# Side-chain replacements in a minibinder against a bacterial glyoxalase

The target was a bacterial glyoxalase with the sequence: MDLGAFSISLPVTDLARSREFYATLGFTPTGGSEDDGYLILANGTTIIGLFAFDGMDFDAPMLTFNPGLTQDMGTTAEFTDVRDVAAALDGAGVEPVARPEPGTGPAHLVVLDPDGHRILVDQFVDAPGSGS

The starting minibinder had the sequence: MSKKEEEKEKEKQRKLVKKLLKILEELFKELGIGEEYKRKYLEAIKKNLDSKESLQVAPGAINLVVVLKFEKEEKEKKKQ

Folding the sequences together gives this model.
């Protein structure tokens, strides 16, 4: 199973403080601003999003995978389509919070791990072998 | 939990989803990946403004779209 590129979204209480902390670990901003309420940080191909929005309903890190994308944001022909990920979850008796749309186009699913951590599988490209 | 508290939380969620949607719409204006996916993605979020799903999807989508936009801008600078 190939889930593609990985990133994480962290809820934070103070964007400036968190930015300074992650800068000590070699992370630099690639977008967003403190006034916008979010900052996306990178260290090489490692991506961390910091979010300080009022009313966000998650208080733990959220994991994101992007099937069909490599960690350096290229595309690949070999990956597991998000519907096949959903089928694997069904075979394991795991019910996703959000299911992918049927078909071969872009779609997503959201599942919780046994400890309640949110996992987003967000496919921005068509299924393998469907063309473009 | 009172009905008044539920309405206040729902309104707070609606405001957050609208803000996230504006951020994504601006980011997608410069994104070179699939106009049909961009439209479908934004329409799904708009349709589900009261949806907890929109709040779970948007932070991950912002991560990716910001990095894609940044890489596109870096490539354009190198062409100069």
């Amino acid at each position: 199973m190939d889930l593609g590129a990985f990133s994480i979204s962290l809820p934070v209480t103070d964007l400036a403080r968190s930015r300074e902390f992650y800068a000590t670990l070699g992370f630099t901003p690639t977008g967003g601003s403190e006034d916008d309420g979010y900052l996306i940080l990178a260290n090489g191909t490692t991506i961390i999003g910091l979010f300080a929005f009022d009313g966000m309903d998650f208080d733990a890190p959220m994991l994101t995978f992007n099937p069909g994308l490599t960690q350096d944001m290229g595309t690949t022909a070999e990956f597991t389509d998000v519907r096949d990920v959903a089928a694997a979850l069904d075979g394991a008796g795991v019910e996703p919070v959000a299911r992918p749309e049927p078909g071969t186009g872009p779609a997503h699913l959201v599942v919780l791990d046994p400890d309640g951590h949110r996992i987003l599988v967000d496919q921005f490209v068509d299924a393998p072998g469907s063309g473009s | 939990m009172s009905k008044k508290e539920e309405e206040k939380e729902k309104e707070k969620q609606r405001k957050l989803v609208k803000k996230l949607l504006k951020i994504l719409e601006e980011l997608f204006k410069e994104l070179g990946i699939g106009e049909e996916y961009k439209r479908k993605y934004l329409e799904a979020i708009k349709k589900n403004l009261d949806s907890k799903e929109s709040l779970q999807v948007a932070p991950g989508a912002i991560n990716l779209v910001v990095v894609l936009k940044f890489e596109k801008e870096e490539k354009e600078k190198k062409k100069q």

All structures were predicted, and every judgment of binding was computed from their interfaces rather than measured.

## 1. V67→W

In the starting design, V67 on binder helix 3 touched target I47 and M73. The tryptophan mutant came out far ahead in the prediction and became the template, the best design so far and the basis for further replacements. W67 kept both contacts, reached target A5, F6, S7 and Q71, and hydrogen-bonded to the Q71 backbone. The indole probably filled space that valine left empty, while supplying a donor that valine lacks.

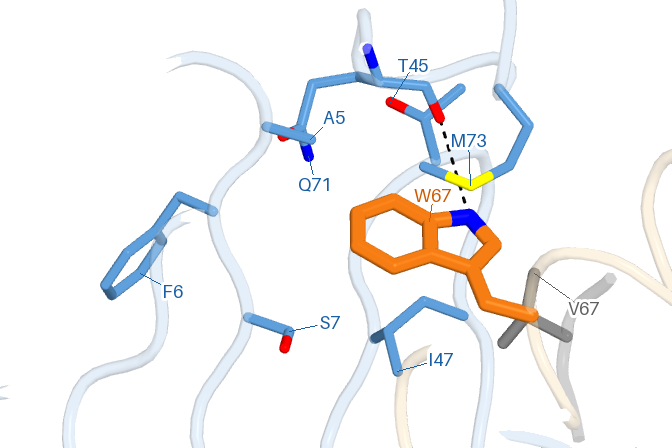
V67→W, with the old side chain gray, the new one orange, and target residues including A5, F6, S7, I47, Q71 and M73 blue. Here and below, any dashes link polar atoms that lie close in one sampled model; the description keeps to bonds found in a majority of the models.

## 2. V57→T/I62→Y

On binder helix 3, V57 lay against target H108, and I62 against target Y38, I40, F51 and F53. The double mutant ranked far worse than the template. It could not be placed reliably on the target, so its contacts were unknown. Tyrosine may have crowded the aromatic cluster, or threonine may have buried an unpaired hydroxyl, but the effects were not separated.

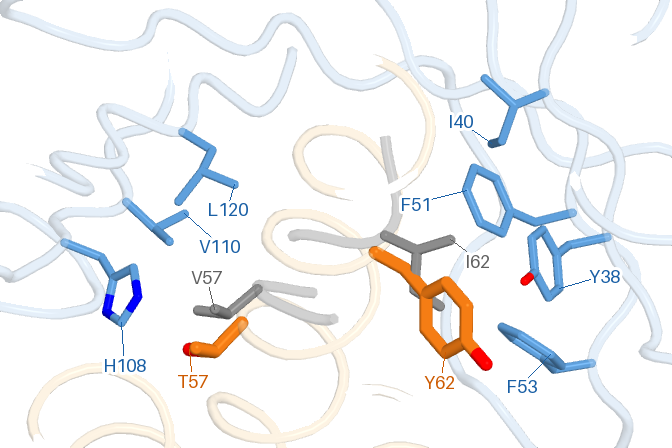
V57→T/I62→Y laid onto the template's pose, with target Y38, I40, F51, F53 and H108.

## 3. L16→M

L16 on binder helix 1 rested on target F53 and M56. With methionine there, the design was expected to be a far weaker binder. M16 touched the same residues, and contacts even appeared elsewhere, including a backbone hydrogen bond from binder P59 to target S9. The contacts did not explain the loss, although leucine's branched, less flexible shape may have mattered.

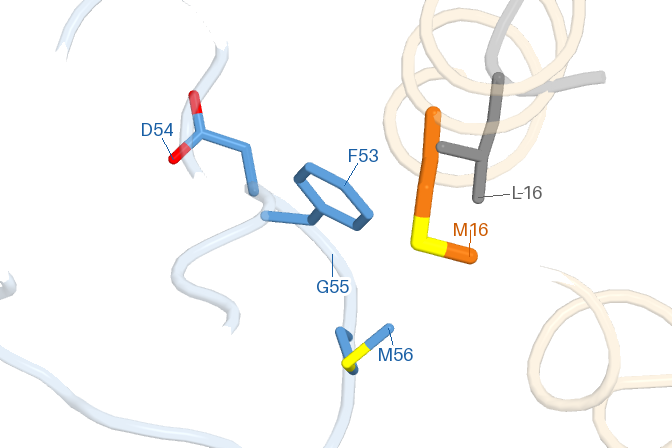
L16→M beside target F53, D54, G55 and M56.

## 4. L27→S

Binder L27, also on helix 1, only grazed target Y38. The predicted effect of serine was strongly negative, and no dependable binding pose emerged. Since leucine offered so little to the target directly, it may have supported the binder's own hydrophobic core, a role poorly suited to a small polar residue.

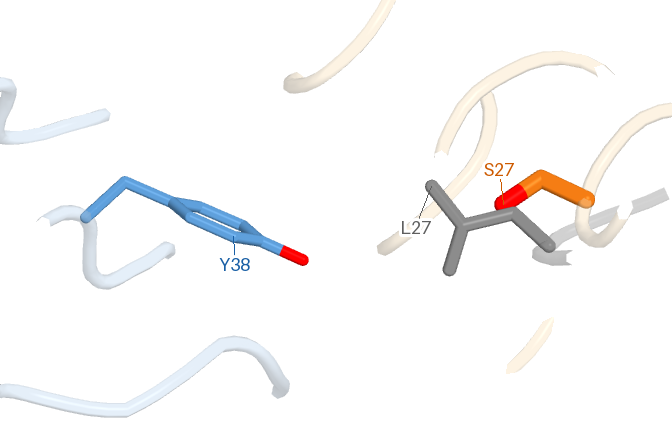
L27→S near target Y38.

## 5. K19→Y/W67→V

K19 on binder helix 1 touched target F53, while binder W67 occupied the site around target S7, I47, Q71 and M73. This mutant came out far behind in the prediction. Y19 retained F53 and hydrogen-bonded to the backbone of target D36, but V67 reached only I47 and M73. Undoing the first replacement could plausibly account for the decline, leaving the effect of Y19 unresolved.

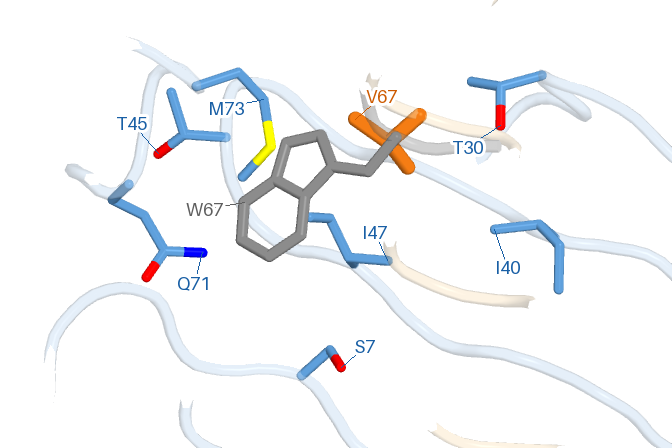
W67→V among target S7, T30, I40, I47, Q71 and M73.

## 6. L16→K

Lysine replaced the binder leucine that met target F53 and M56. The mutant ranked far worse. K16 left both for target D54, and binder K19 also lost its contact with F53. A charged side chain apparently suited this nonpolar patch poorly. Given the methionine result, however, hydrophobicity alone seemed insufficient, and leucine's particular fit was the likelier requirement.

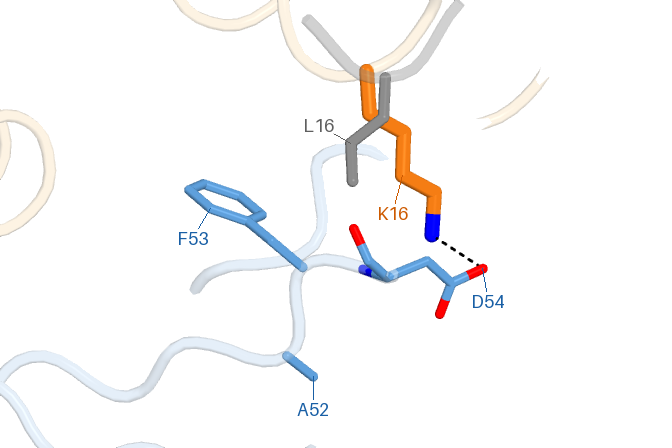
L16→K with target A52, F53 and D54, the old binder laid onto the new pose.

## 7. K40→I

On binder helix 2, K40 lay against target P106 and formed a salt bridge with target D126. Isoleucine had a negative predicted effect. It preserved the proline contact but could not pair with the aspartate. Lysine probably served better because it offered both a hydrocarbon stem and a charged tip.

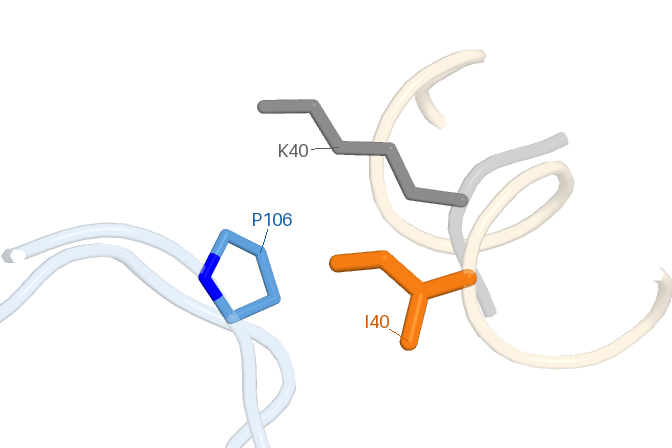
K40→I beside target P106, the old binder laid onto the new pose.

## 8. I45→S/W67→Q

I45 on binder helix 2 touched target H108, and binder W67 spanned the site from target A5 to M73. The mutant was expected to be a weaker binder than the template. S45 made no persistent target contact. Q67 kept target I47 and M73 and hydrogen-bonded to target T30, but gave up the indole's other partners. Either loss of nonpolar surface could have outweighed the new bond.

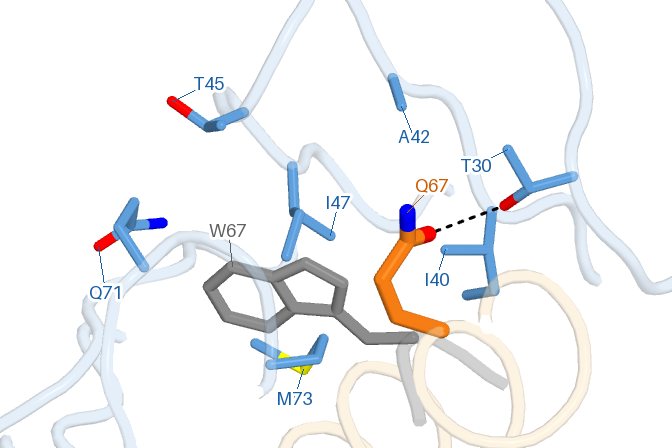
W67→Q with target T30, I40, I47, Q71 and M73.

## 9. L20→Y

Like L16 one turn away, binder L20 contacted target F53 and M56. Tyrosine put the design far behind in the prediction. Y20 hydrogen-bonded to the backbone of target D36 and G37 and touched target Y38 and F53, but no longer reached M56. Binder K19, I23 and I62 all lost contact with F53, suggesting that the larger ring gained its bonds at the expense of the surrounding fit.

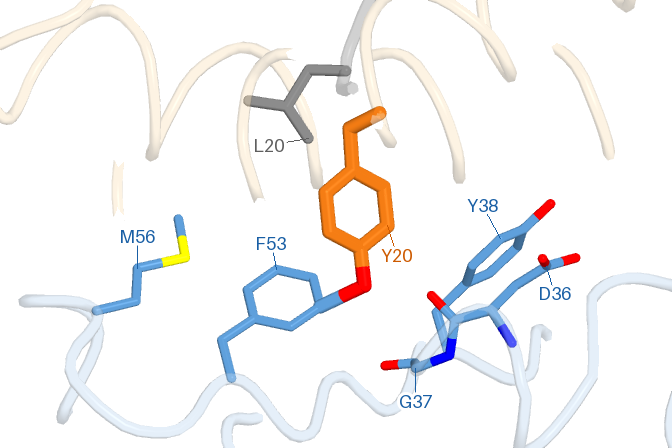
L20→Y among target D36, G37, Y38, F53 and M56.

## 10. G60→L/L64→N

G60 on binder helix 3 lay just within reach of target S9, M62, T64, L120 and D122, while binder L64 touched target N66, M73 and F124. The predicted effect was large and negative, and the mutant had no reliable placement. Leucine may have held the helix away from the target's strands, and asparagine may have weakened a nonpolar contact. Neither could be blamed individually from this pair.

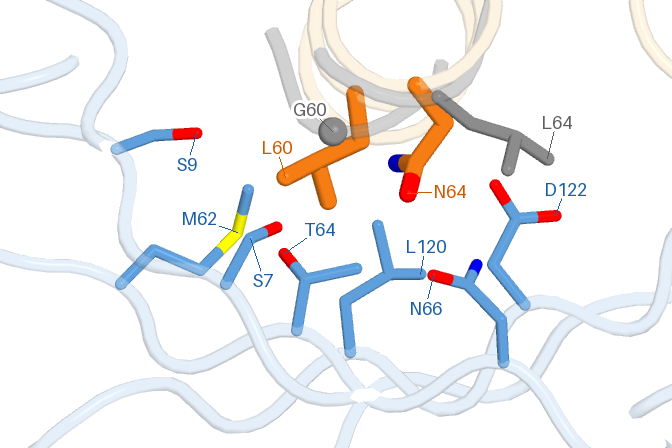
G60→L/L64→N laid onto the template's pose, with target S9, M62, T64, N66, L120 and D122.

## 11. Y37→F/W67→V

Y37 on binder helix 2 leaned on target F124, and binder W67 held its broad site and its bond to the target Q71 backbone. The mutant ranked far worse, with no trustworthy pose from which to read contacts. Valine at position 67 had already compared very poorly with tryptophan, so the result did not establish a need for the tyrosine hydroxyl.

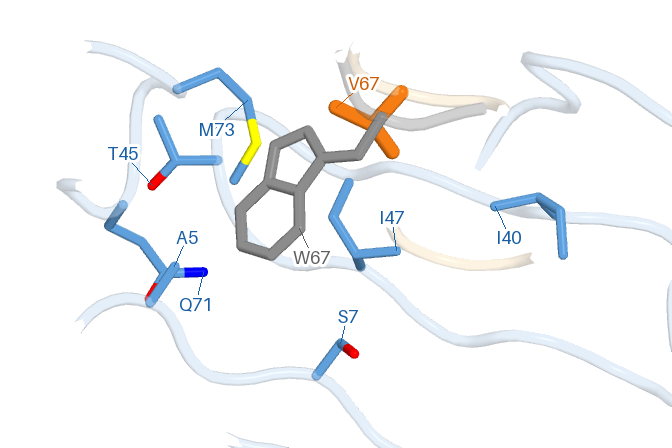
W67→V with target A5, S7, I47, Q71 and M73.

## 12. G60→F

Binder G60, in glancing contact with the target strands around S9, T64 and L120, was now replaced alone. The phenylalanine mutant was expected to be a far weaker binder, and its position on the target was uncertain. Together with the earlier mutant carrying leucine here, this suggested that helix 3 approached the strands too closely to admit a bulky side chain.

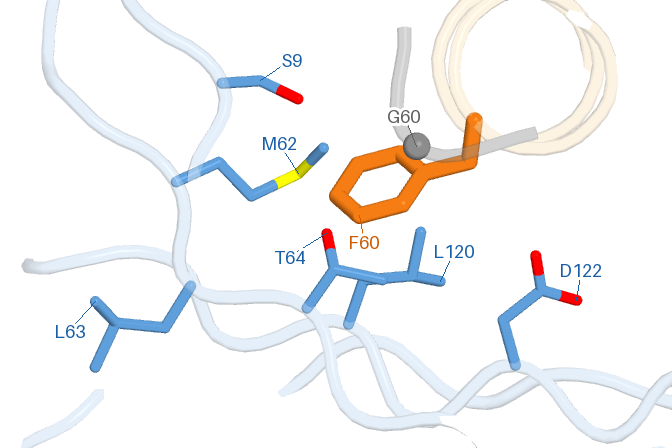
G60→F laid onto the template's pose, with target S9, M62, T64, L120 and D122.

## 13. Y37→I

Isoleucine replaced binder Y37, the neighbor of target F124, this time with binder W67 retained. The mutant came out behind in the prediction. I37 still touched F124 and added target P106, so the contacts offered no clear explanation. Its β-branched shape may have fitted the helix or the local surface less comfortably.

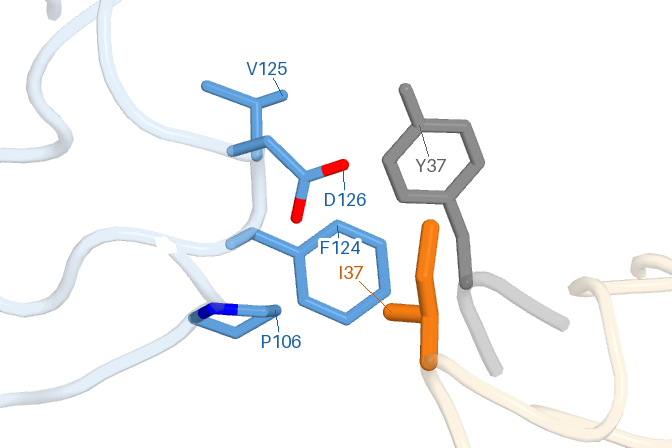
Y37→I beside target P106, F124, V125 and D126.

## 14. A44→K

A44 on binder helix 2 made only faint contact with target P106, A107 and H108. The lysine mutant ranked worse. K44 lay against H108 and hydrogen-bonded to it, and binder K52 gained a salt bridge with target D57, while binder I62 lost target F53. The long side chain may have shifted the binder, or cost more to strip of water than the new bonds repaid.

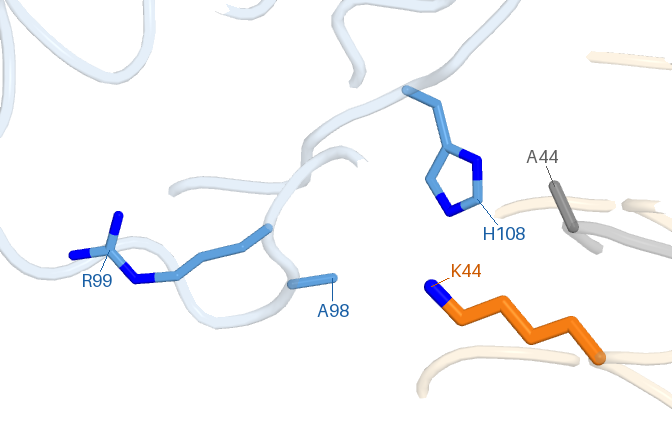
A44→K with target A98, R99 and H108, the old binder laid onto the new pose.

## 15. N63→K/L68→M

On binder helix 3, N63 hydrogen-bonded to target S7, S9 and the I8 backbone and touched target F51, while L68 met target M73 and F124. The predicted effect was positive, and both replacements joined W67 in the template.

K63 hydrogen-bonded to target S7, S9 and T64 and lay along target I40 and I47, whereas M68 kept leucine's partners. Elsewhere, binder Y41 gained target H108, and binder I62 lost target I40 and F51. Lysine plausibly suited the site by stretching across nonpolar residues to a cluster of hydroxyls, but the gain could be credited only to the pair.

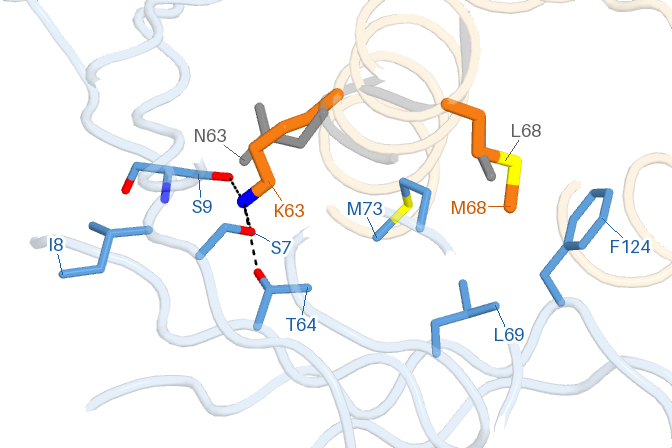
N63→K/L68→M with target S7, I8, S9, T64, M73 and F124.

## 16. L64→M/F70→D

In helix 3 of the new template, L64 contacted target N66, L69, M73 and F124, and F70 covered target T30 and A42. This mutant was expected to be a weaker binder. M64 retained only F124, while D70 hydrogen-bonded to T30 but lost A42. Both positions surrendered nonpolar contact, and either might have caused the decline.

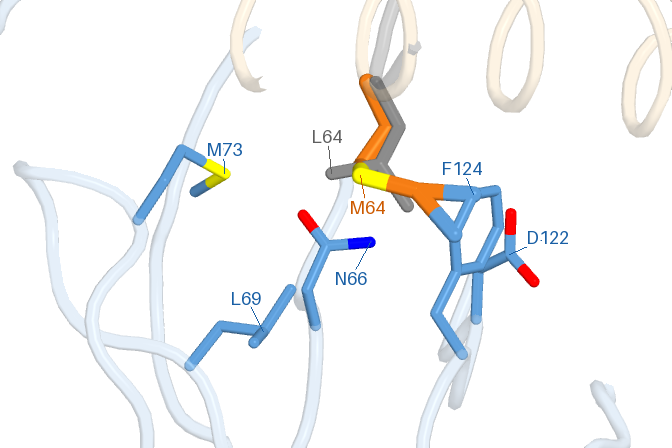
L64→M among target N66, L69, M73, D122 and F124.

## 17. L27→V

Valine replaced binder L27, at the margin of target Y38. The mutant ranked about level with the template, which was kept unchanged. V27 likewise only brushed Y38. Set beside the serine result on the earlier template, this suggested that hydrophobic character mattered more here than exact size.

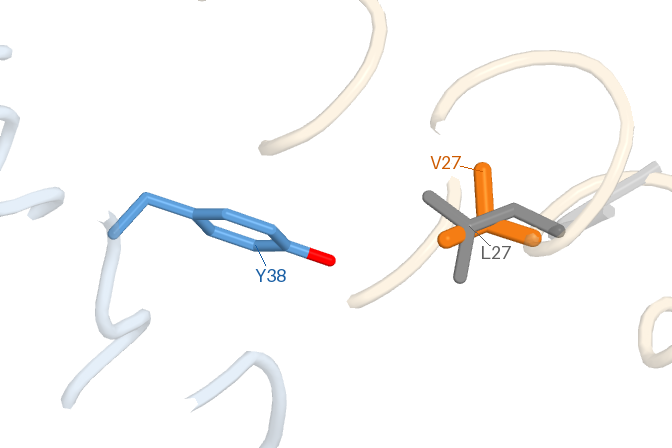
L27→V near target Y38.

## 18. Y37→M

In this template, binder Y37 touched target F124 and D126. The methionine mutant came out ahead in the prediction and became the template. M37 touched only F124, and binder A44 gained contact with target P106, changes that did not clearly explain the improvement. A flexible, unbranched chain may have let helix 2 settle better than a ring or β-branched isoleucine did, although isoleucine had been tried on an earlier template.

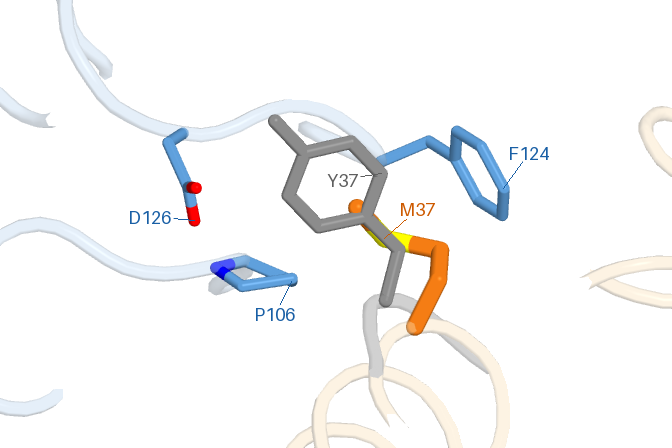
Y37→M beside target P106, F124 and D126.

## The resulting design and the target's preferences

The best design overall carried Y37→M/N63→K/V67→W/L68→M. It ranked far better than the starting design, and its interface was predicted with confidence.

Its sequence was: MSKKEEEKEKEKQRKLVKKLLKILEELFKELGIGEEMKRKYLEAIKKNLDSKESLQVAPGAIKLVVWMKFEKEEKEKKKQ

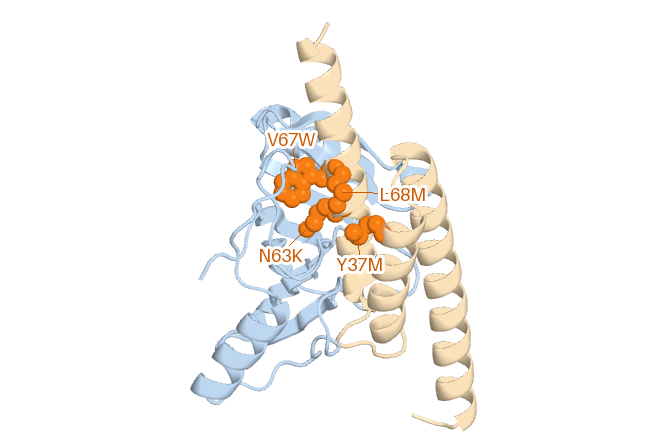
The whole final complex, with the target pale blue, the binder pale orange and the side chains that differ from the start as orange spheres.

The predictions favored a binder whose helix 3 lay close against the target's strands. The clearest gain came from tryptophan at binder position 67, which combined broad contact with a hydrogen bond to the target Q71 backbone. Glycine was preferred to bulky residues at position 60. Binder K63, reaching the target's serine and threonine hydroxyls, was favored together with M68. Binder V57, I62, L64 and F70 supplied further nonpolar contact, although each had been replaced only in a double mutant.

On the flanking helices, the predictions favored leucines at binder positions 16 and 20 beside the target's F53 and M56 patch, and either leucine or valine at 27. They also preferred methionine at 37 against target F124, lysine at 40 opposite target D126, and alanine over lysine at 44.

The changes to avoid, by these predictions, were bulk where the binder already approached closely, a smaller residue at 67, and polar residues in place of the binder's hydrophobic ones. Added hydrogen bonds were a poor guide on their own, since mutants that gained them at positions 20, 44 and 70 also lost nonpolar contacts and ranked worse.